# A minibinder against a small Streptomyces protease

The target is the extracellular small neutral protease of Streptomyces, a secreted zinc enzyme. The site is a cleft bordered by an exposed strand, helices and several loops.

Target sequence: TVTVTYDPSNAPSFQQEIANAAQIWNSSVRNVQLRAGGNADFSYYEGNDSRGSYAQTDGHGRGYIFLDYQQNQQYDSTRVTAHETGHVLGLPDHYQGPCSELMSGGGPGPSCTNPYPNAQERSRVNALWANG

Starting minibinder, 64 residues: MKLKKVLFSSYDGREYAAAVPEDSGFPVKPSELVPITESEWEILVALPDDDPDVIRIRERILNK

Computed backbone of the complex, before any changes:
């Protein structure tokens, strides 16, 4: 199991959502585990950007997530946070997917509140992290 | 200084771009990203460095 460390300190408005997203991923996959800490592998930031929330990542634990205030009020914030964290763990977008897919993101609309990866998404993350 | 385009996808599926110096490290922090439009990027890549629009766009990106 590989530990990936994250720094939540630059997103003070989203501390609960970040902790929830980390717990969701930690209970969903075995080969990688997320832990809060300084000098982290990736970071969460927050702010205003009319384009919304995103991840800049290598897809293998490094980079950051930007959480947009308005989008996180429009959509379920824990789902937004877990979705962007999924990118850091290596998952691509599938906007055409249903609400049961975490990586469909905002495609199902703001009524979708599911923050959990489905079985296929969990299996893919486990495969991506099987060798470290 | 040469610039590179960095692409991002929003949670809601919209794509957007920012321009950064080509020698920027990874990751480029949100405060260091300067948004650009597709038409602005086309100006930067198609027109000479002394074009007034190129100069104005580069100053916005580099002076933040």
């Amino acid at each position: 199991t590989v530990t990936v460390t994250y720094d939540p300190s630059n997103a003070p408005s989203f501390q609960q959502e970040i902790a929830n997203a980390a717990q969701i991923w930690n209970s969903s996959v075995r080969n990688v585990q997320l832990r809060a800490g300084g000098n982290a592998d990736f970071s969460y930031y927050e702010g205003n950007d009319s384009r919304g929330s995103y991840a800049q990542t290598d897809g293998h634990g490094r980079g950051y997530i930007f959480l947009d205030y308005q989008q996180n009020q429009q959509y379920d914030s824990t789902r937004v946070t877990a979705h962007e964290t999924g990118h850091v763990l290596g998952l691509p977008d599938h906007y055409q997917g249903p609400c049961s897919e975490l990586m469909s993101g905002g495609g199902p609309g703001p009524s979708c509140t599911n923050p959990y990866p489905n079985a296929q998404e969990r299996s893919r993350v486990n495969a991506l992290w099987a060798n470290g | 200084m040469k610039l590179k385009k960095v692409l991002f996808s929003s949670y809601d599926g919209r794509e957007y771009a920012a321009a950064v110096p080509e020698d920027s490290g990874f990751p480029v922090k949100p405060s260091e990203l300067v948004p650009i439009t597709e038409s602005e990027w086309e100006i930067l890549v198609a027109l000479p460095d002394d074009d007034p629009d190129v100069i104005r766009i580069r100053e916005r990106i580099l002076n933040k």

All structures and outcomes here are computed predictions, not measurements. Each variant is compared with the parent sequence, the best design up to that point, and its mutations are carried forward only if it improves on that parent.

## The loop in the cleft and its flanking strands

We begin with Y11Q+P30S. Binder Tyr11 sits on the loop between two strands, nestled among target Gln71, Tyr75, Arg79, Val80, His83, Gly105 and Gly106, with hydrogen bonds to Arg79 and the backbone of Ser53, Gly105 and Gly106. Binder Pro30 rests against target Tyr45, Tyr64 and Phe66. Against the parent sequence, predicted binding is judged far worse. The binder cannot be placed reliably, and either mutation could be responsible.

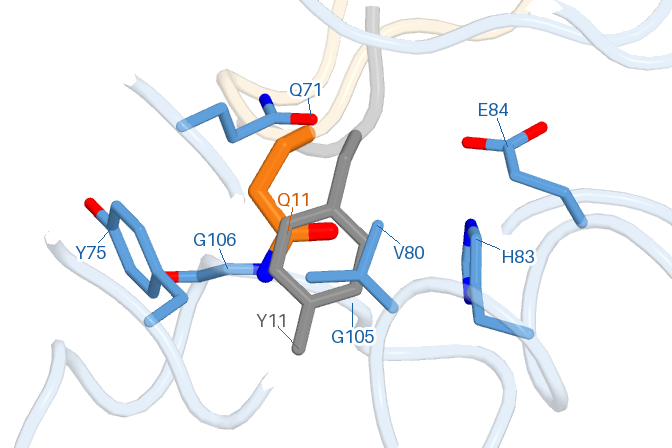
Y11Q, with the old side chain in gray, the new one in orange, and target residues including Tyr75, Val80 and His83 in blue. These views use one predicted model apiece and draw its polar contacts as dashes; the description keeps to bonds found in a majority of the models.

R14W+A17Y+L33N changes the second strand and a later loop. Binder Arg14 hydrogen-bonds to the backbone of target Ser50 and Arg51, the Ala17 backbone bonds to target Arg51, and Leu33 touches target Tyr54. According to the structural model, the combination decreases binding. No dependable pose emerges to show why.

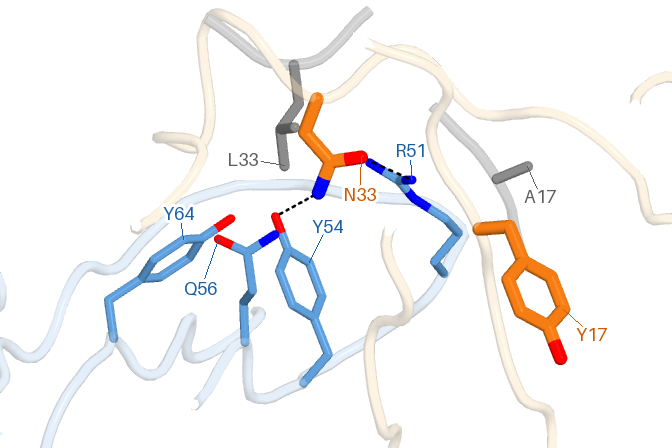
L33N and A17Y beside target Arg51, Tyr54, Gln56 and Tyr64.

S10V+Y11N+F26Y alters Tyr11 together with Ser10, which hydrogen-bonds to target Arg51, Gln71 and Tyr95, and loop residue Phe26, which covers target Gln56, Thr57, Asp58, Arg62 and Gly63. There is reason to expect much weaker binding. The geometry is uncertain, though losing the ring at position 11 is a plausible contributor.

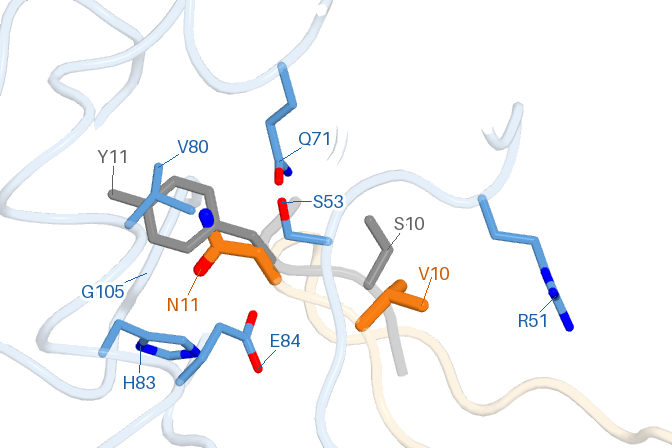
Y11N and S10V with target Arg51, Ser53, Gln71 and His83.

Y11Q+G13D again puts glutamine in place of the cleft tyrosine, and adds a carboxylate at binder Gly13, which only grazes target Tyr95. This variant is dropped, with far worse predicted binding and no trustworthy pose. Both glutamine variants fare badly, but neither isolates Y11Q.

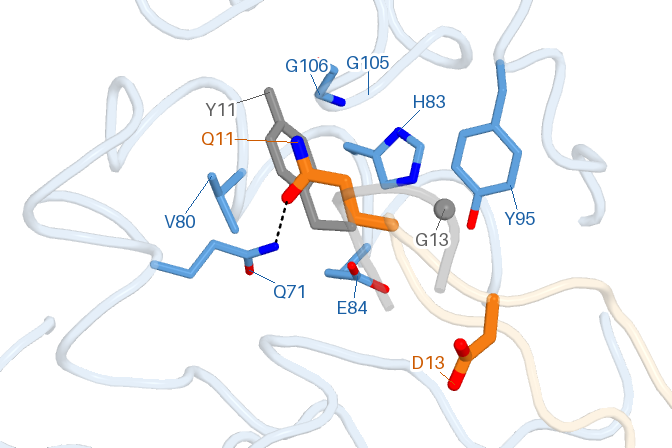
Y11Q and G13D near target Gln71, His83 and Tyr95.

A17E changes a second-strand alanine that meets target Arg51 through its backbone. Relative to the parent sequence, the predicted association is essentially unaltered, so alanine stays. Glu17 finds no lasting partner, while the backbone of binder Leu33 picks up a hydrogen bond to target Arg51, perhaps compensating.

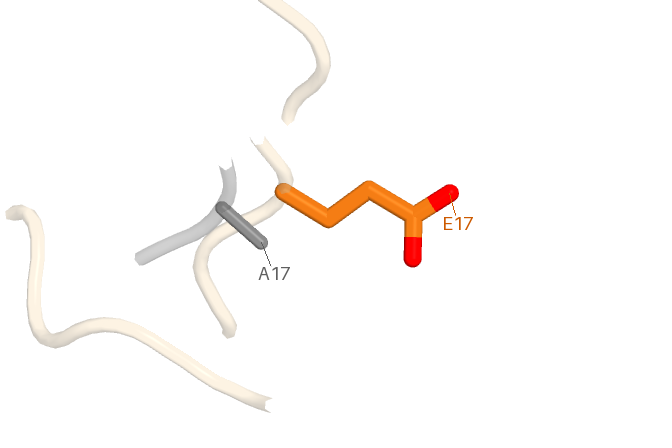
A17E, with no target residue close enough to be drawn.

F8M+R14N+F26L replaces binder Phe8, which lies against target Tyr54 and Gln56, along with Arg14 beside target Arg51 and Phe26 over the patch around target Thr57. Its computed binding is judged worse than the parent's. Flat rings may cover these surfaces better than aliphatic chains, but with three mutations and an unresolved pose, that is conjecture.

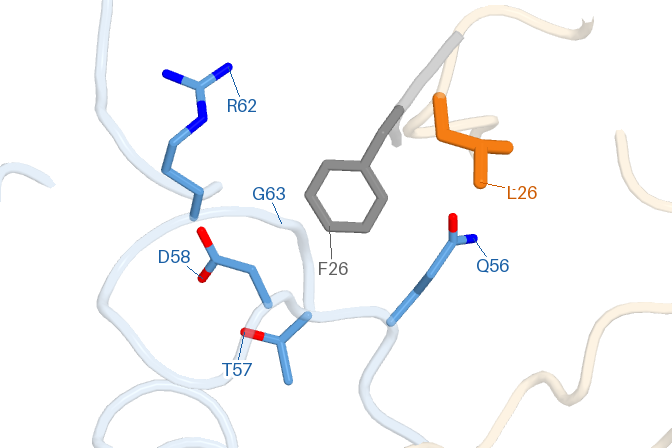
F26L, laid onto the earlier design's pose, with target Gln56, Thr57, Asp58, Arg62 and Gly63.

Y11W+Y16F enlarges the ring in the cleft and takes the hydroxyl off binder Tyr16, which leans on target Arg51 and Tyr54. In the structural model, this decreases binding. Phe16 keeps those neighbors and Trp11 occupies the same pocket, but the hydrogen bonds to target Arg79, Gly105 and Gly106 disappear, as do those from binder Ser10 to target Gln71 and Tyr95. Binder Ser9 gains a backbone pairing with target Ala55, yet the bulky indole seems to disturb more than it adds.

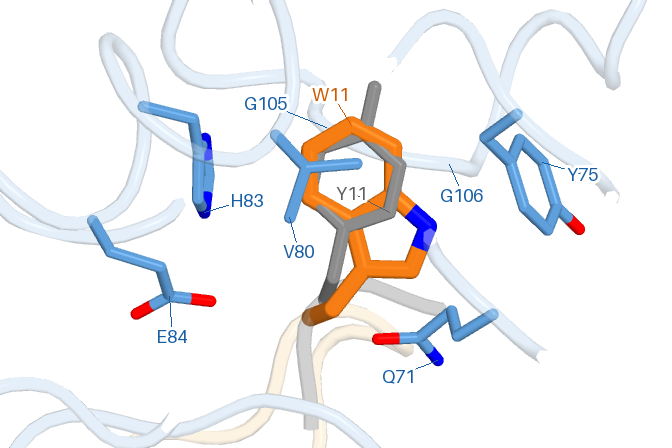
Y11W among target Gln71, Tyr75, Val80 and His83.

## The strand edge and the cleft floor

F8E+E15Q puts an acid in place of the first-strand ring beside target Tyr54 and Gln56, and neutralizes second-strand Glu15, which has no regular partner. We can expect much stronger binding, and this becomes the parent sequence.

Glu8 forms a salt bridge with target Arg51 and a hydrogen bond with Gln56, while binder Gln15 bonds to the backbone of target Asp93. The pose shifts: binder Ser10 gives up its hydrogen bonds, but Leu7 and Ser9 now pair backbone to backbone with target Thr57 and Ala55, as in a β-sheet. Removing a negative charge near target Asp93 may allow this closer seating, although the two mutations cannot be credited separately.

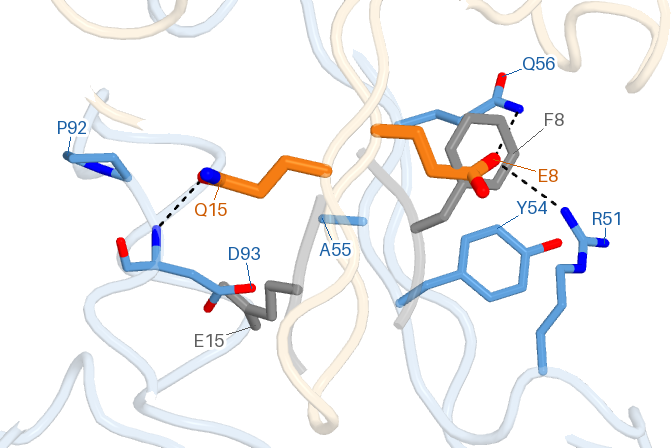
F8E+E15Q, with the old binder laid onto the new pose, near target Arg51, Gln56 and Asp93.

Y11A cuts away the ring lying against target Tyr75, Val80 and His83. It is discarded, since predicted binding is far worse. Ala11 makes only glancing contacts, and binder Arg14 loses its bond to the target Arg51 backbone. This single mutation shows that the tyrosine matters here, presumably because a methyl group neither fills the pocket nor reaches other partners.

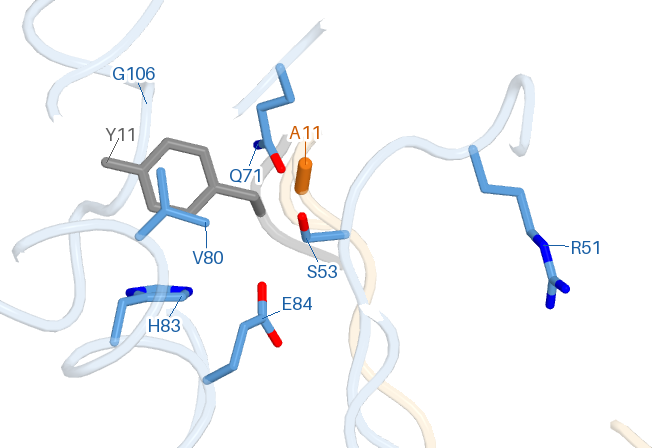
Y11A with target Ser53, Gln71, Val80 and His83.

E8Y+Y11F+F26D removes the acid paired with target Arg51, the hydroxyl in the cleft, and the ring lying over target Gly63 and Tyr64. Compared with the parent sequence, the modelled association is greatly weakened. Tyr8 still hydrogen-bonds to target Arg51. Phe11 stays in the pocket but loses the bonds to target Arg79, Glu84 and Gly105, and binder Asp26 makes no persistent contact. The losses at 11 and 26 look the likelier causes.

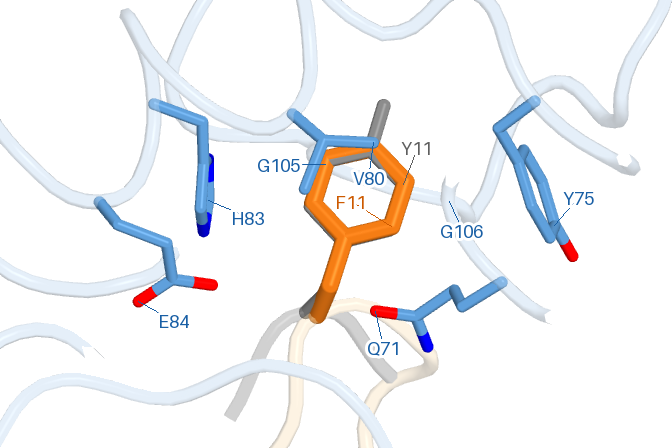
Y11F among target Tyr75, Val80, His83 and Gly105.

S9Y+D12F+P27S replaces binder Ser9, which hydrogen-bonds to target His87 and Asp93, along with Asp12 and Pro27, which respectively brush target Tyr95 and rest on Tyr64. Predicted binding is judged far poorer than the parent's. Both new rings find surfaces, Tyr9 on target Thr57, His87 and Pro92, and Phe12 on target Tyr75 and Tyr95. However, the serine's side-chain bonds are gone and binder Gln15 leaves target Asp93, suggesting that bulk is a poor substitute for this polar fit.

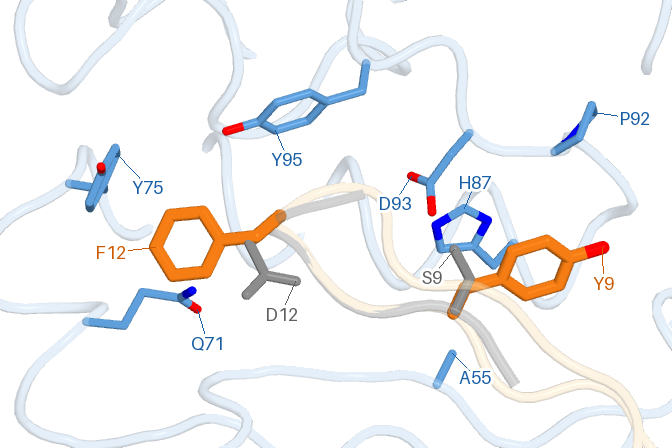
S9Y and D12F near target Tyr75, His87, Asp93 and Tyr95.

## The outer loop and the helix

P27N exchanges the loop proline resting on target Tyr64 for a small amide. According to the model, it increases binding, and it joins the parent sequence. The Asn27 backbone hydrogen-bonds to target Gln56, binder Phe26 trades contact with target Gln56 for Asp58, and binder Trp41 settles against target Gly90. Releasing the proline's backbone constraint may let the loop sit better.

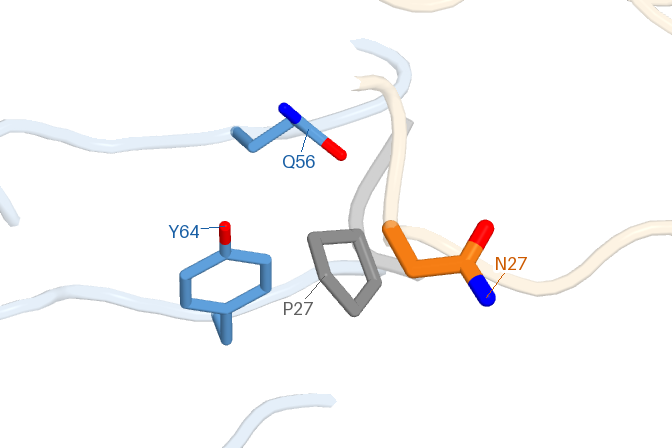
P27N beside target Gln56 and Tyr64.

L7T+N27Q shortens binder Leu7, which lies along target Thr57, and lengthens the asparagine whose backbone bonds to target Gln56. The expectation is much weaker binding. Thr7 preserves the strand pairing but loses the packing, Gln27 merely skims target Tyr64, and binder Ser9 lets go of target His87 and Asp93. Side-chain length at either position may affect how the whole strand seats.

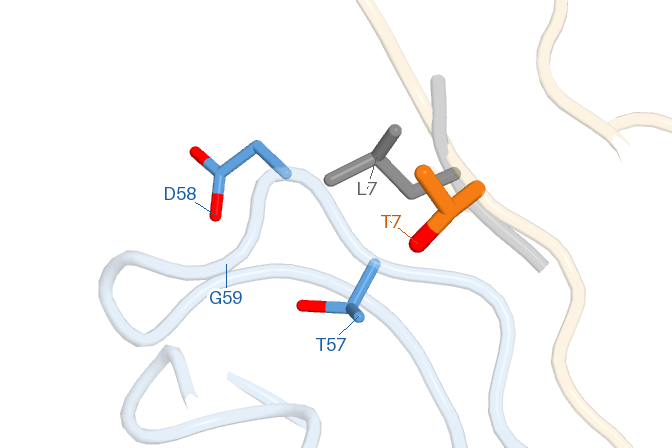
L7T alongside target Thr57, Asp58 and Gly59.

F26D+W41Y changes the ring covering target Asp58 and its neighbors, and the helix tryptophan, which contacts target His87, Leu91 and Pro92 and bonds to the Gly90 backbone. This one is set aside, as it is predicted to bind far worse. Asp26 is almost detached, Tyr41 reaches only target Leu91 and Pro92, and binder Ser9 again loses its side-chain bonds. Repulsion from target Asp58 and the smaller ring at 41 could both contribute.

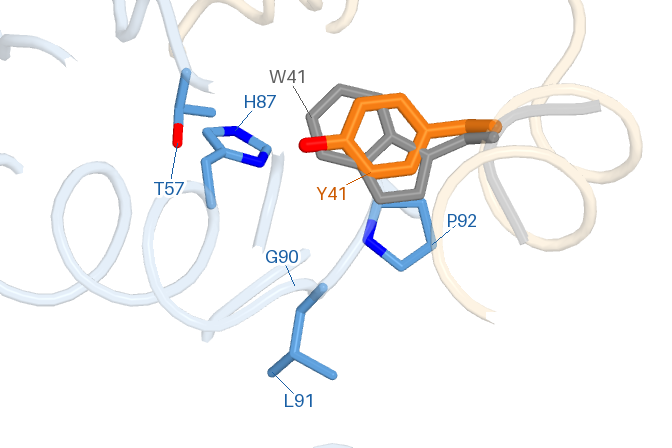
W41Y with target His87, Gly90, Leu91 and Pro92.

Y11F+F26D alters the tyrosine bonded to target Arg79 and Gly105, plus the phenylalanine over target Asp58. Relative to the parent sequence, the computed association is far weaker, with no well-defined pose. Every variant containing F26D has done very poorly, but always with another mutation, so the worth of the Tyr11 hydroxyl alone remains open.

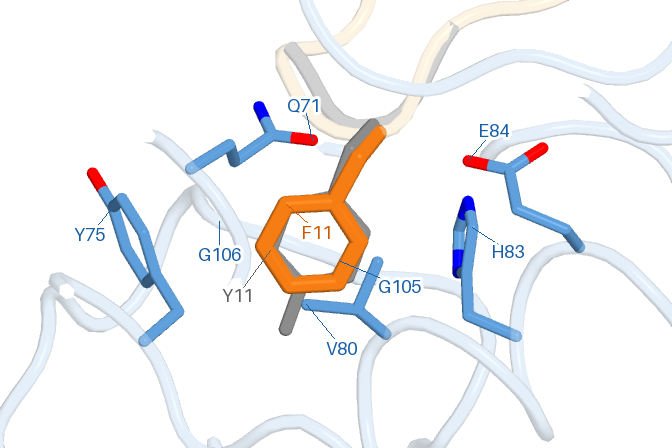
Y11F with target Gln71, His83, Glu84 and Gly106.

## Back along the hairpin

E8Y+D12G+A19L replaces the glutamate bridging to target Arg51, the loop aspartate at the fringe of target Tyr95, and a second-strand alanine with no stable contact. Its predicted binding is judged better, and all three mutations enter the parent sequence.

Tyr8 lies against target Arg51, Tyr54 and Gln56, so the salt bridge is dispensable here. Binder Lys5 gains a bond to the target Asp58 backbone, and binder Asn27 one to target Tyr64. Gly12 hardly engages the target and Leu19 has no steady partner. They might ease the turn or firm up the fold, but the contacts cannot assign the credit.

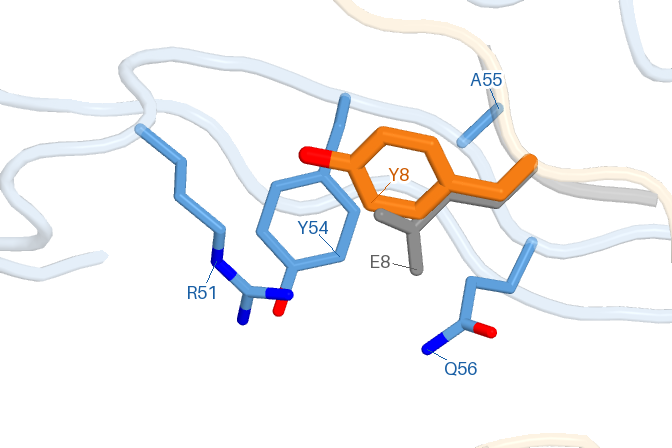
E8Y against target Arg51, Tyr54, Ala55 and Gln56.

Y11K puts a long, positively charged chain in place of the ring enclosed by target Tyr75, Arg79, Val80 and His83. The model leaves binding about unchanged, and tyrosine is retained. Lys11 abandons the pocket and hydrogen-bonds to the target Ser50 backbone, while binder Ser9 loses its bonds to target Ala55 and His87. An alternative seating may compensate, but the contacts do not explain why so much is lost at so little cost.

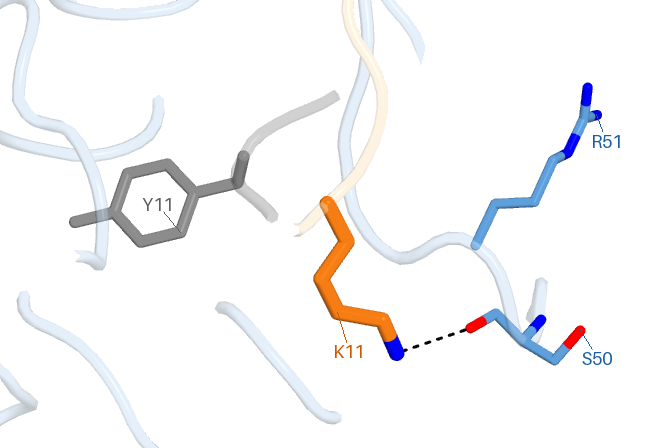
Y11K, with the old binder laid onto the new pose, near target Ser50 and Arg51.

L7N+G12I+Q15K changes the leucine against target Thr57, the turn glycine near target Gln71 and Tyr95, and the glutamine on target Pro92 and Asp93. There are grounds to expect far weaker binding. No pose is convincing enough to interpret, though a branched residue could strain the turn, and both variants that replace Leu7 fare badly.

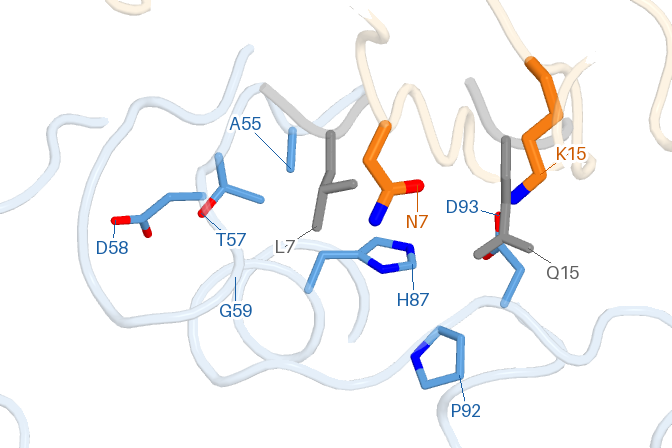
L7N and Q15K with target Thr57, His87, Pro92 and Asp93.

Y11T+G13Q+W41I replaces the cleft tyrosine, the glycine skirting target Asp93 and Tyr95, and the tryptophan bonded to target Gly90. The variant is dropped, with much poorer predicted binding. Thr11 touches only target Tyr95 and Gly105, Ile41 only target Pro92, and Gln13 adds little. Binder Ser10 gains bonds to the target backbone, but Ser9 loses target His87 and Asp93. Short, branched side chains probably cannot span the surfaces the rings covered.

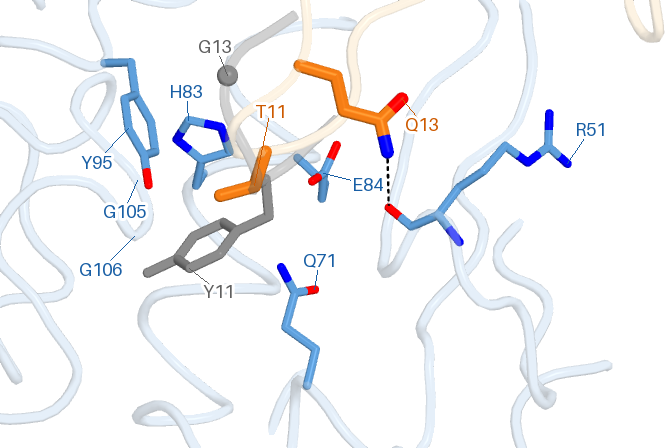
Y11T and G13Q near target His83, Tyr95 and Gly105.

## The interface as a whole

The best design carries F8Y+D12G+E15Q+A19L+P27N relative to the start. It is predicted to bind far better, with a confidently modelled interface.

Final sequence: MKLKKVLYSSYGGRQYAALVPEDSGFNVKPSELVPITESEWEILVALPDDDPDVIRIRERILNK

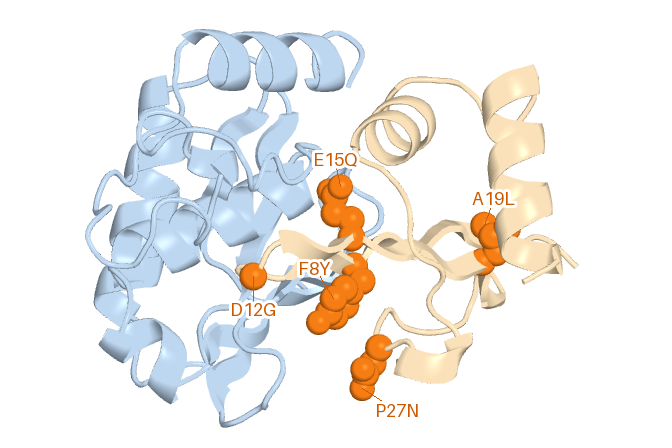
The final complex, with the target in pale blue, the binder in pale orange, and side chains that differ from the start as orange spheres.

The predictions favor a binder strand that pairs with target Ala55 and Thr57, with leucine at 7 for packing and a small serine at 9 to reach target His87 and Asp93. Position 8 accepts glutamate or tyrosine facing target Arg51, Tyr54 and Gln56. Neutral glutamine at 15, beside target Asp93, and glycine at 12 belong to favored combinations, although neither is tested alone.

At 11, the predictions favor tyrosine, which both fills the pocket and hydrogen-bonds within it. Alanine is very costly, and variants with small polar residues or other rings also do worse, always alongside other mutations. Lysine is the exception, roughly matching tyrosine through different contacts.

On the flanks, the favored residues are phenylalanine at 26 over target Asp58 and Gly63, asparagine at 27 beside target Gln56 and Tyr64, and tryptophan at 41 against target His87, Leu91 and Pro92. The binder helix also offers Glu42 to target Arg124 and Val45 to target Leu128, neither probed by mutation. With the caution that these come from combined mutations, the changes to avoid are an acid at 26, a bulky ring at 9, a short polar residue at 7 and a smaller side chain at 41.